The target is L-rhamnose mutarotase from Streptomyces.

Target sequence: MSSRRTFPATDTDTDTDTAAGTGEGTGRAAAPVRRFGKVIRLRPEHREKYLRLHADVWPAVLATITACGLRNYSIFLQGDLLFSYVEYAGDDYAADMARMAADPVTREWWRLTDPCQQQTEGAVAGEWWTPMREVFHHD

Starting minibinder sequence: MEKEYEIKLFPRLFKDKNGNLIPKIQLIIYEDDDVVYSNAGYLNEDGEVELERKAEIESDDEEKVEELIEEAIERGKEVIKEFIEELKNR

Predicted starting complex, target first:
């Protein structure tokens, strides 16, 4: 929703392959939802602009997020840090993220939100937001 | 001395509750580099752009922004029509 390149479009993320033994069983288990927690800094001089933008996110931006398989997308602010949580429940992550990055209204949205943000010291190449390790999850 | 205004228009398909794909247009009005108005609209039965919500104008010069909204509605009609034609040519 509010960040350029939160999800790199060309990643072949693979894999990590977790040889999860469940995938075989009956072969019908639903694919697990992927969860992403990330952090980035909010520049203090752009705090009001950022909050106003997110108080009324453009419907076309929201529609793209949904069409690309993202759900349960929240951004939290504490101090000058933004924390995002989002789930991906689609079938082809790389294709969905490429579609999002090619969407003109999403690119216009990112043109407004990216300057409000500043990468953390933990940033990695190709990632605007800094990924966080998930240390606990309960459905 | 005078503020600069810009209208940006982005057509796209939206899915309604029944799964139908509805062509709409996202319109944004800038005053200098600030968003002062945003809305979405669709073509109604009369072929005119109808805005989906009452949206606030965040500008000290509301009359100027109202003029730009009317301009965006007229331009949006042609933008949506061109978008629909492009979809037919796929």
């Amino acid at each position: 929703m509010s960040s350029r390149r939160t999800f790199p479009a060309t990643d072949t993320d693979t894999d990590t392959d977790t040889a999860a033994g469940t995938g075989e069983g009956t072969g019908r288990a639903a694919a697990p939802v992927r969860r992403f927690g990330k952090v980035i800094r909010l520049r203090p001089e752009h705090r009001e602009k950022y909050l106003r933008l997110h108080a009324d996110v453009w419907p076309a931006v929201l529609a793209t997020i949904t069409a690309c398989g993202l759900r349960n997308y929240s951004i939290f602010l504490q101090g000058d840090l933004l924390f995002s949580y989002v789930e991906y429940a689609g079938d082809d992550y790389a294709a969905d993220m490429a579609r999002m990055a090619a969407d003109p209204v999403t690119r216009e949205w990112w043109r407004l939100t990216d300057p409000c943000q500043q990468q953390t010291e933990g940033a990695v190449a190709g990632e605007w937001w800094t990924p966080m390790r998930e240390v606990f999850h309960h459905d | 001395m005078e503020k600069e205004y810009e209208i940006k228009l982005f057509p796209r398909l939206f899915k309604d509750k029944n799964g139908n794909l509805i062509p709409k247009i996202q319109l944004i009005i800038y005053e200098d580099d600030d968003v002062v108005y945003s809305n979405a609209g669709y073509l109604n039965e009369d072929g005119e752009v109808e805005l989906e919500r009452k949206a606030e104008i965040e500008s000290d010069d509301e009359e100027k922004v109202e003029e730009l909204i009317e301009e965006a509605i007229e331009r949006g009609k042609e933008v949506i029509k061109e978008f629909i034609e492009e979809l037919k040519n796929r």

All structures and effects on binding described here are computed, not measured, and may be mistaken.

The first variant makes the change R53K in a binder loop, where the arginine forms a salt bridge with the target's D56. This is predicted to leave the stability of the complex about the same, so the starting design remains the baseline. Lysine makes the same salt bridge, and the two positive side chains appear interchangeable here.

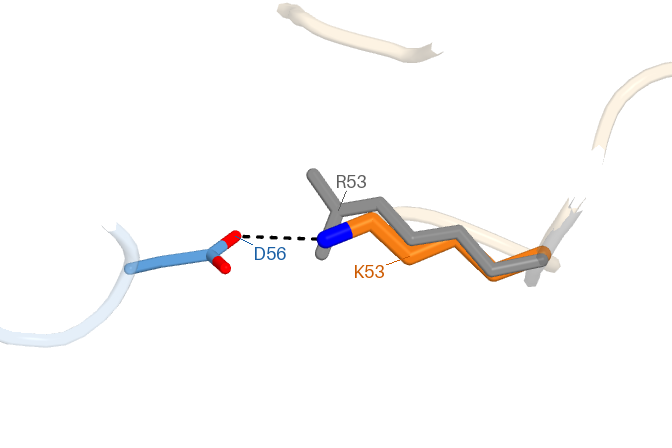
R53K beside the target's D56, with the old side chain in gray, the new one in orange and the target residue in blue. These views use one predicted model apiece and draw its polar contacts as dashes; the text goes by what most predictions agree on, which may be fewer bonds.

On the binder's second strand, Y30 hydrogen-bonds to the target's E108 and rests against L112 in the same helix. Changing it to aspartate, Y30D, is predicted to destabilize the complex severely. The variant has no reliable modelled placement, so its contacts cannot be read. A likely cause is that aspartate brings a negative charge close to E108 while offering little to the nonpolar L112.

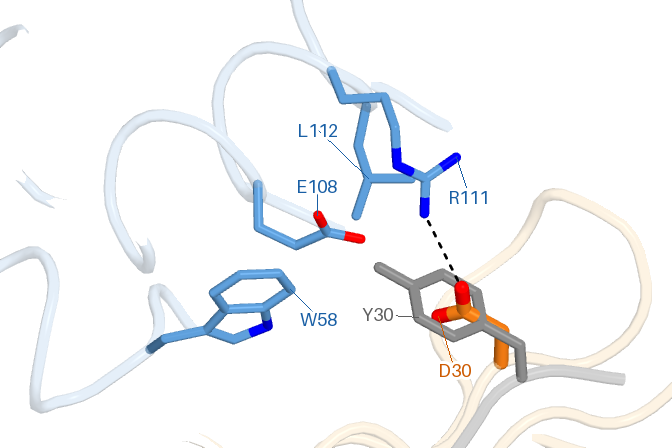
Y30D among the target's W58, E108, R111 and L112.

Q26L, on the same strand, replaces a glutamine that lies against the target's W58 and A60 and hydrogen-bonds to the backbone of A60. The prediction is a large destabilization, and again no dependable bound arrangement emerges. Leucine has similar bulk but no polar tip, so it may cover a backbone group on the target without giving it a hydrogen-bonding partner.

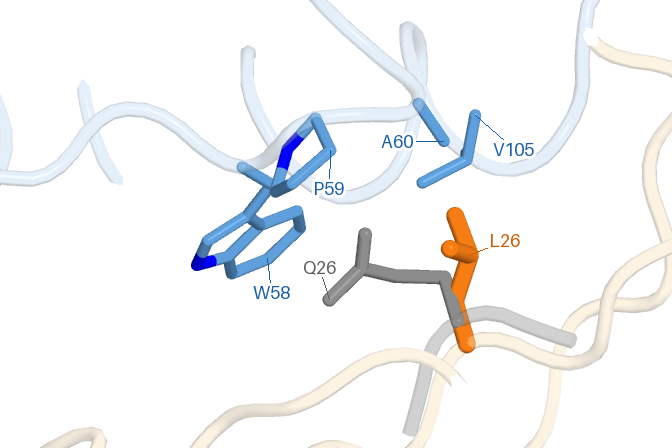
Q26L, with the variant laid onto the baseline's pose, near the target's W58, P59, A60 and V105.

The change V35I adds a methyl group to a third-strand valine that only grazes the target's W58 and L112. It is predicted to destabilize the complex greatly, and valine stays. The binder can no longer be placed with any certainty. There may be no room for the extra carbon, but the valine's light contacts do not explain so large an effect.

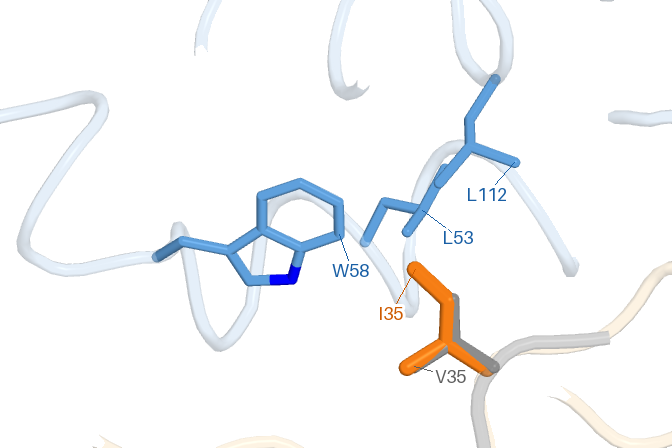
V35I, superimposed on the baseline's pose, with the target's L53, W58 and L112.

In the binder's first strand, F10 sits on a helical patch formed by the target's P104, V105 and E108. F10Y, which adds a hydroxyl to the ring, is predicted to destabilize the complex. The tyrosine keeps P104 and V105 but loses E108. Elsewhere, the binder's S38 comes against the target's W58, while its Q26 leaves that tryptophan and its R12 no longer rests on the target's T64. These shifts suggest that accommodating the hydroxyl nudges the binder out of its preferred seat.

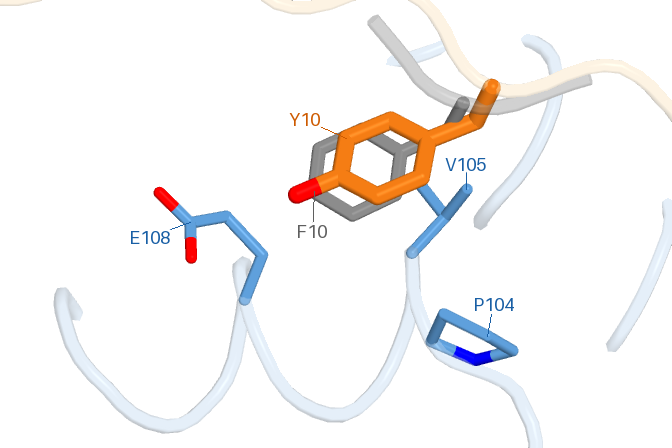
F10Y against the target's P104, V105 and E108.

Y30L returns to the binder tyrosine that hydrogen-bonds to the target's E108 and contacts L112. This change is predicted to stabilize the complex substantially, and the variant becomes the baseline. The leucine itself only brushes the target's E108, R111 and L112, but the binder's loop residue D33 now makes a backbone hydrogen bond with the target's K49 and a salt bridge with R111. The benefit is probably indirect, with a smaller nonpolar side chain letting the neighboring loop settle closer. The tyrosine's hydrogen bond seems dispensable, which points to charge or polarity as the trouble with aspartate.

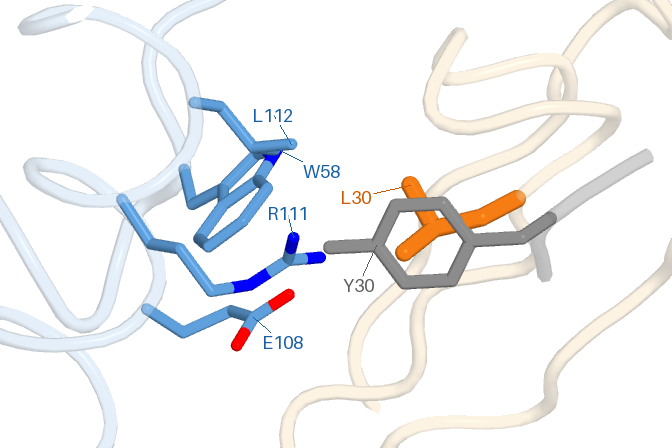
Y30L with the target's W58, E108, R111 and L112.

With L30 in place, S38Q lengthens a third-strand serine that hydrogen-bonds to D56 in a target loop. The complex is predicted to be stabilized, and this change is also carried forward. Glutamine hydrogen-bonds to both the side chain and the backbone of D56 and lies along D56 and W58, while the binder's A40 gains contact with the target's P59. The longer side chain likely helps because it reaches more of the loop's polar groups and covers surface on the way.

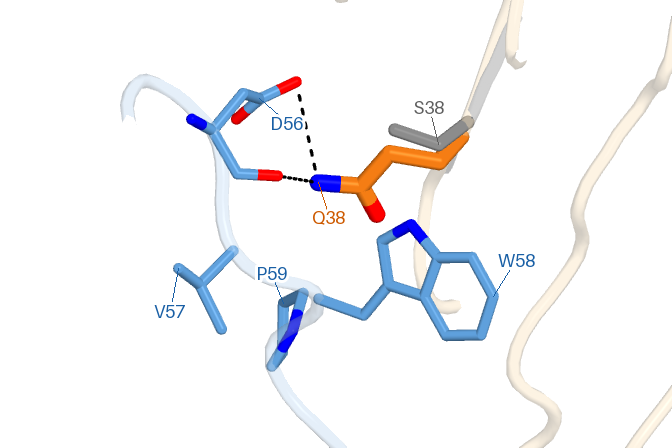
S38Q alongside the target's D56, V57, W58 and P59.

F14I takes the ring from a first-strand position that contacts P59, A60 and A63 on a target helix. Predicted stability hardly moves, and the baseline keeps F14. The isoleucine makes no lasting contact with the target. Meanwhile the binder's R12 trades contact with A63 for a salt bridge to the target's D103, and its Q26 picks up the target's V105. Either these adjustments compensate, or the ring contributes little to begin with.

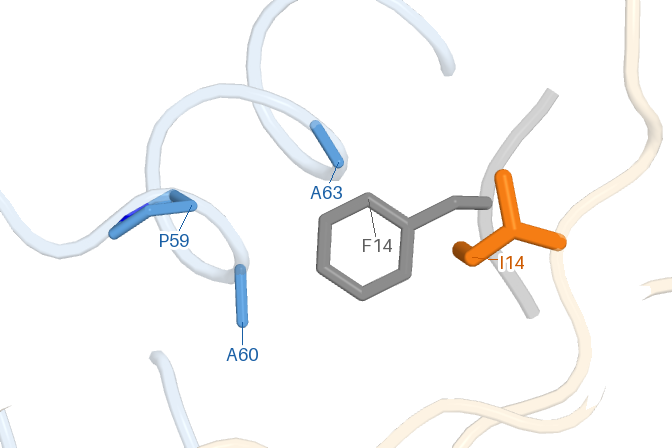
F14I near the target's P59, A60 and A63.

Also on the first strand, K8 lies against the target's E108 and forms a salt bridge with it, though it is close to the positive charge of the target's R111. K8Y is predicted to destabilize the complex sharply, and no trustworthy binding geometry is found. Tyrosine would relieve any repulsion from R111, but that apparently counts for much less than losing the salt bridge, having to fit a rigid ring, or both.

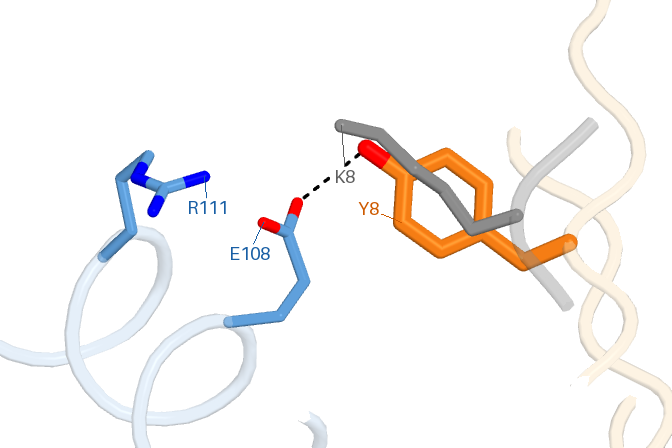
K8Y next to the target's E108 and R111.

The variant R12F replaces a first-strand arginine that, in the current baseline, touches the target's A60 and A63 and hydrogen-bonds to T64. It is predicted to stabilize the complex, so it joins Y30L and S38Q in the baseline. The new ring covers the target's P59, A60 and A63, and the binder's F14 gives up those same residues. Proline and alanines make a shallow nonpolar surface that suits a flat ring, and position 12 seems to present one better than position 14, even at the cost of the hydrogen bond.

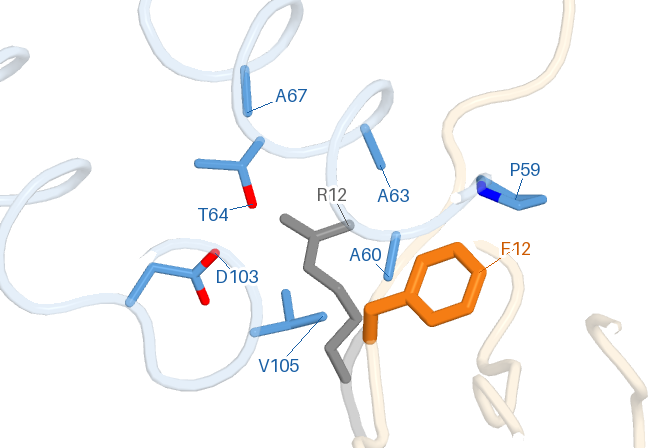
R12F with the target's P59, A60, A63, T64, A67, D103 and V105.

R53D reverses the charge of the binder's loop arginine, which pairs with the target's D56. The change is predicted neither to stabilize nor to destabilize the complex appreciably, and it is not kept. Aspartate has no persistent contact with the target. Since both lysine and aspartate are tolerated, this salt bridge probably adds little, as is common for charge pairs that water can reach.

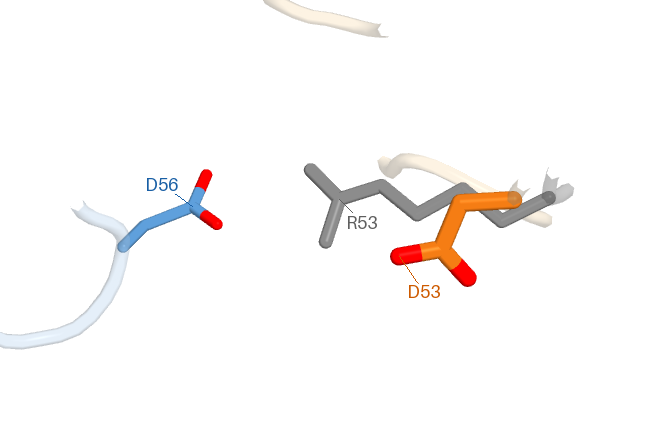
R53D and the target's D56.

F12Y puts a hydroxyl on the binder ring that now covers the target's P59, A60 and A63. The complex is predicted to be about as stable as before, and F12 stays. Tyrosine touches the same residues, suggesting that the ring face does the work and that the hydroxyl finds room more easily here than at binder position 10.

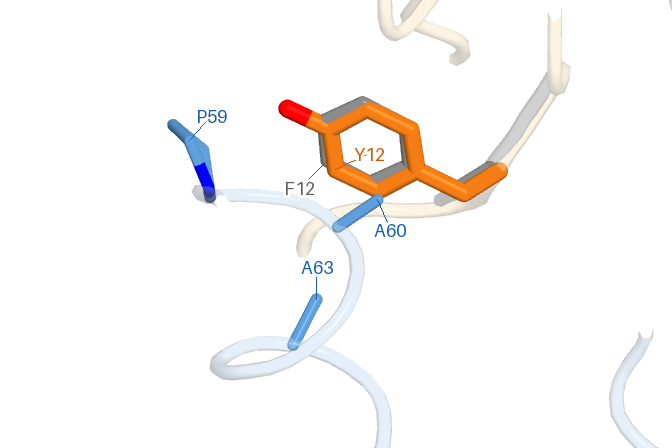
F12Y over the target's P59, A60 and A63.

F12L exchanges that same ring, on the target's P59, A60 and A63, for a branched aliphatic side chain. A strong destabilization of the complex is predicted. Leucine reaches P59 and A60 but not A63. The binder's Q38 also stops lying against the target's D56 and its A40 loses P59, although its D33 gains the target's L112. Being nonpolar is evidently not enough: the position seems to need reach, which phenylalanine, tyrosine and even arginine supply.

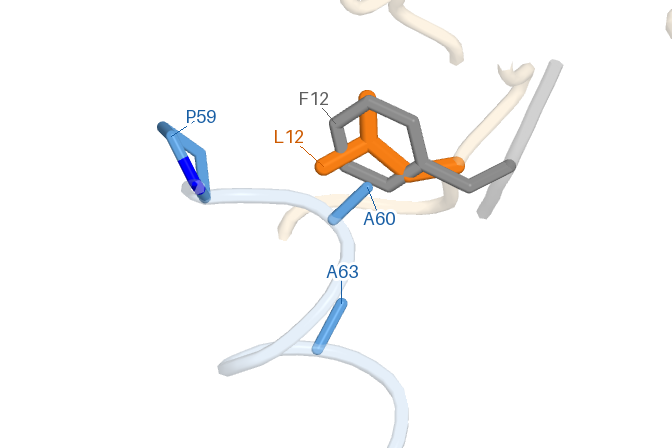
F12L beside the target's P59, A60 and A63.

Y5F removes the hydroxyl from a first-strand tyrosine that has no regular contact with the target. Essentially no effect on stability is predicted, and the baseline stands. Phenylalanine is likewise off the interface, which probably accounts for the indifference. The binder's D33 gains contact with the target's L112, without evident benefit.

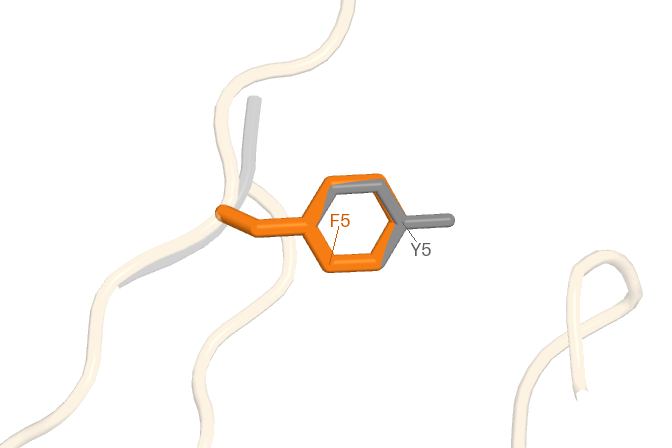
Y5F on the binder, with no target residue near enough to be drawn.

On the second strand, I28 leans on the target's W58. The change I28E is predicted to destabilize the complex. Glutamate still touches the tryptophan, but its carboxylate sits near the target's E108, and the binder's Q38 no longer rests against the target's D56. Repulsion between the acids is a plausible cause, as with Y30D, along with a less hydrophobic partner for the indole ring.

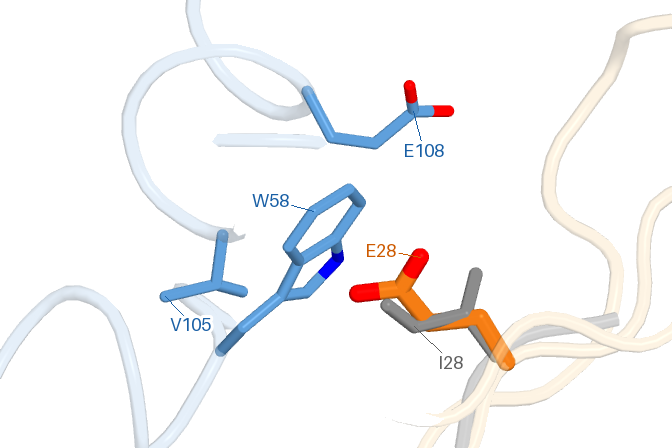
I28E among the target's W58, V105 and E108.

E58T alters a binder loop glutamate that makes only glancing contact with the target's R52. The prediction shows no real shift in stability, so the change is not adopted. Threonine makes no sustained contact, and the opposite charges at this edge of the interface appear too loosely associated to matter.

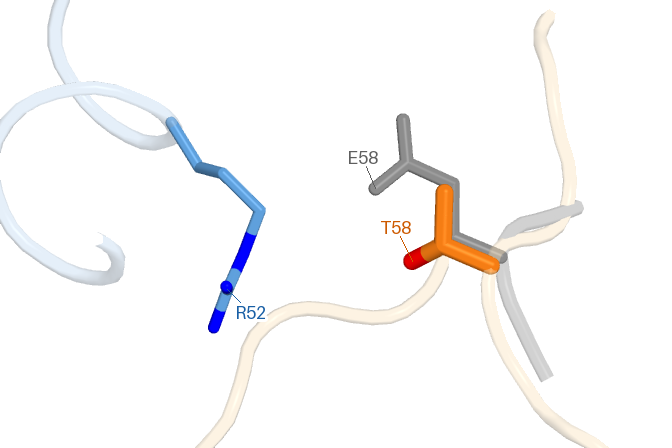
The binder change E58T near the target's R52.

F10V puts a small branched side chain where the binder's ring spans the target's P104, V105 and E108. It is predicted to destabilize the complex heavily. Valine retains only V105, and the binder's Q38 again loses its close fit against the target's D56. Together with F10Y, this suggests a site that needs the full area of a ring but does not welcome a polar extension.

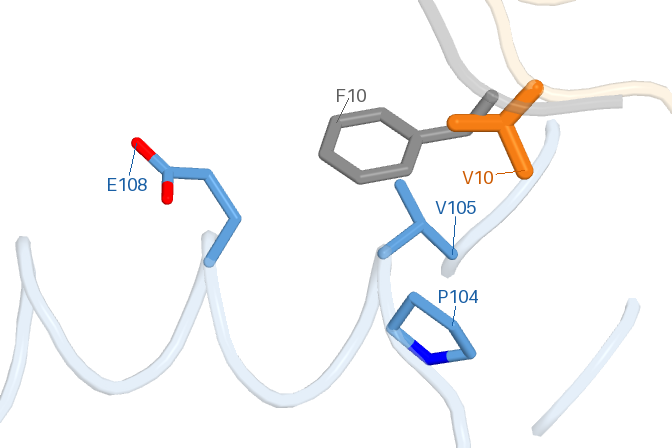
F10V with the target's P104, V105 and E108.

The best design of the series carries Y30L, S38Q and R12F, and is predicted to form a much more stable complex than the starting design, with a confidently modelled interface.

Final sequence: MEKEYEIKLFPFLFKDKNGNLIPKIQLIILEDDDVVYQNAGYLNEDGEVELERKAEIESDDEEKVEELIEEAIERGKEVIKEFIEELKNR

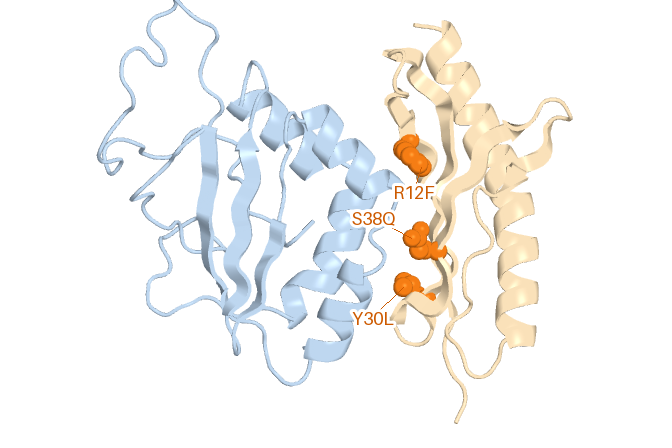
The whole final complex, with the target in pale blue, the binder in pale orange and the side chains that differ from the start as orange spheres.

The predictions favor a binder whose strands cover the target's W58 and the helical patches on either side. They call for phenylalanine at binder position 10, against the target's P104, V105 and E108, and phenylalanine or tyrosine at position 12, across P59, A60 and A63. Around W58, they favor the binder's nonpolar I28 and V35, together with glutamines at 26 and 38 that hydrogen-bond to the target backbone at A60 and D56. Lysine is preferred at binder position 8, paired with the target's E108, and leucine at 30, which seems to let the binder's D33 reach the target's K49 and R111.

On the binder, the predictions argue against acids at 28 or 30 near the target's E108, smaller aliphatic side chains in place of the rings at 10 and 12, tyrosine at 8 or 10, leucine at 26, and even the small enlargement to isoleucine at 35. Binder positions 5, 14, 53 and 58 tolerate the changes tried, so a contact visible in a model, even a salt bridge, need not be one on which predicted binding depends.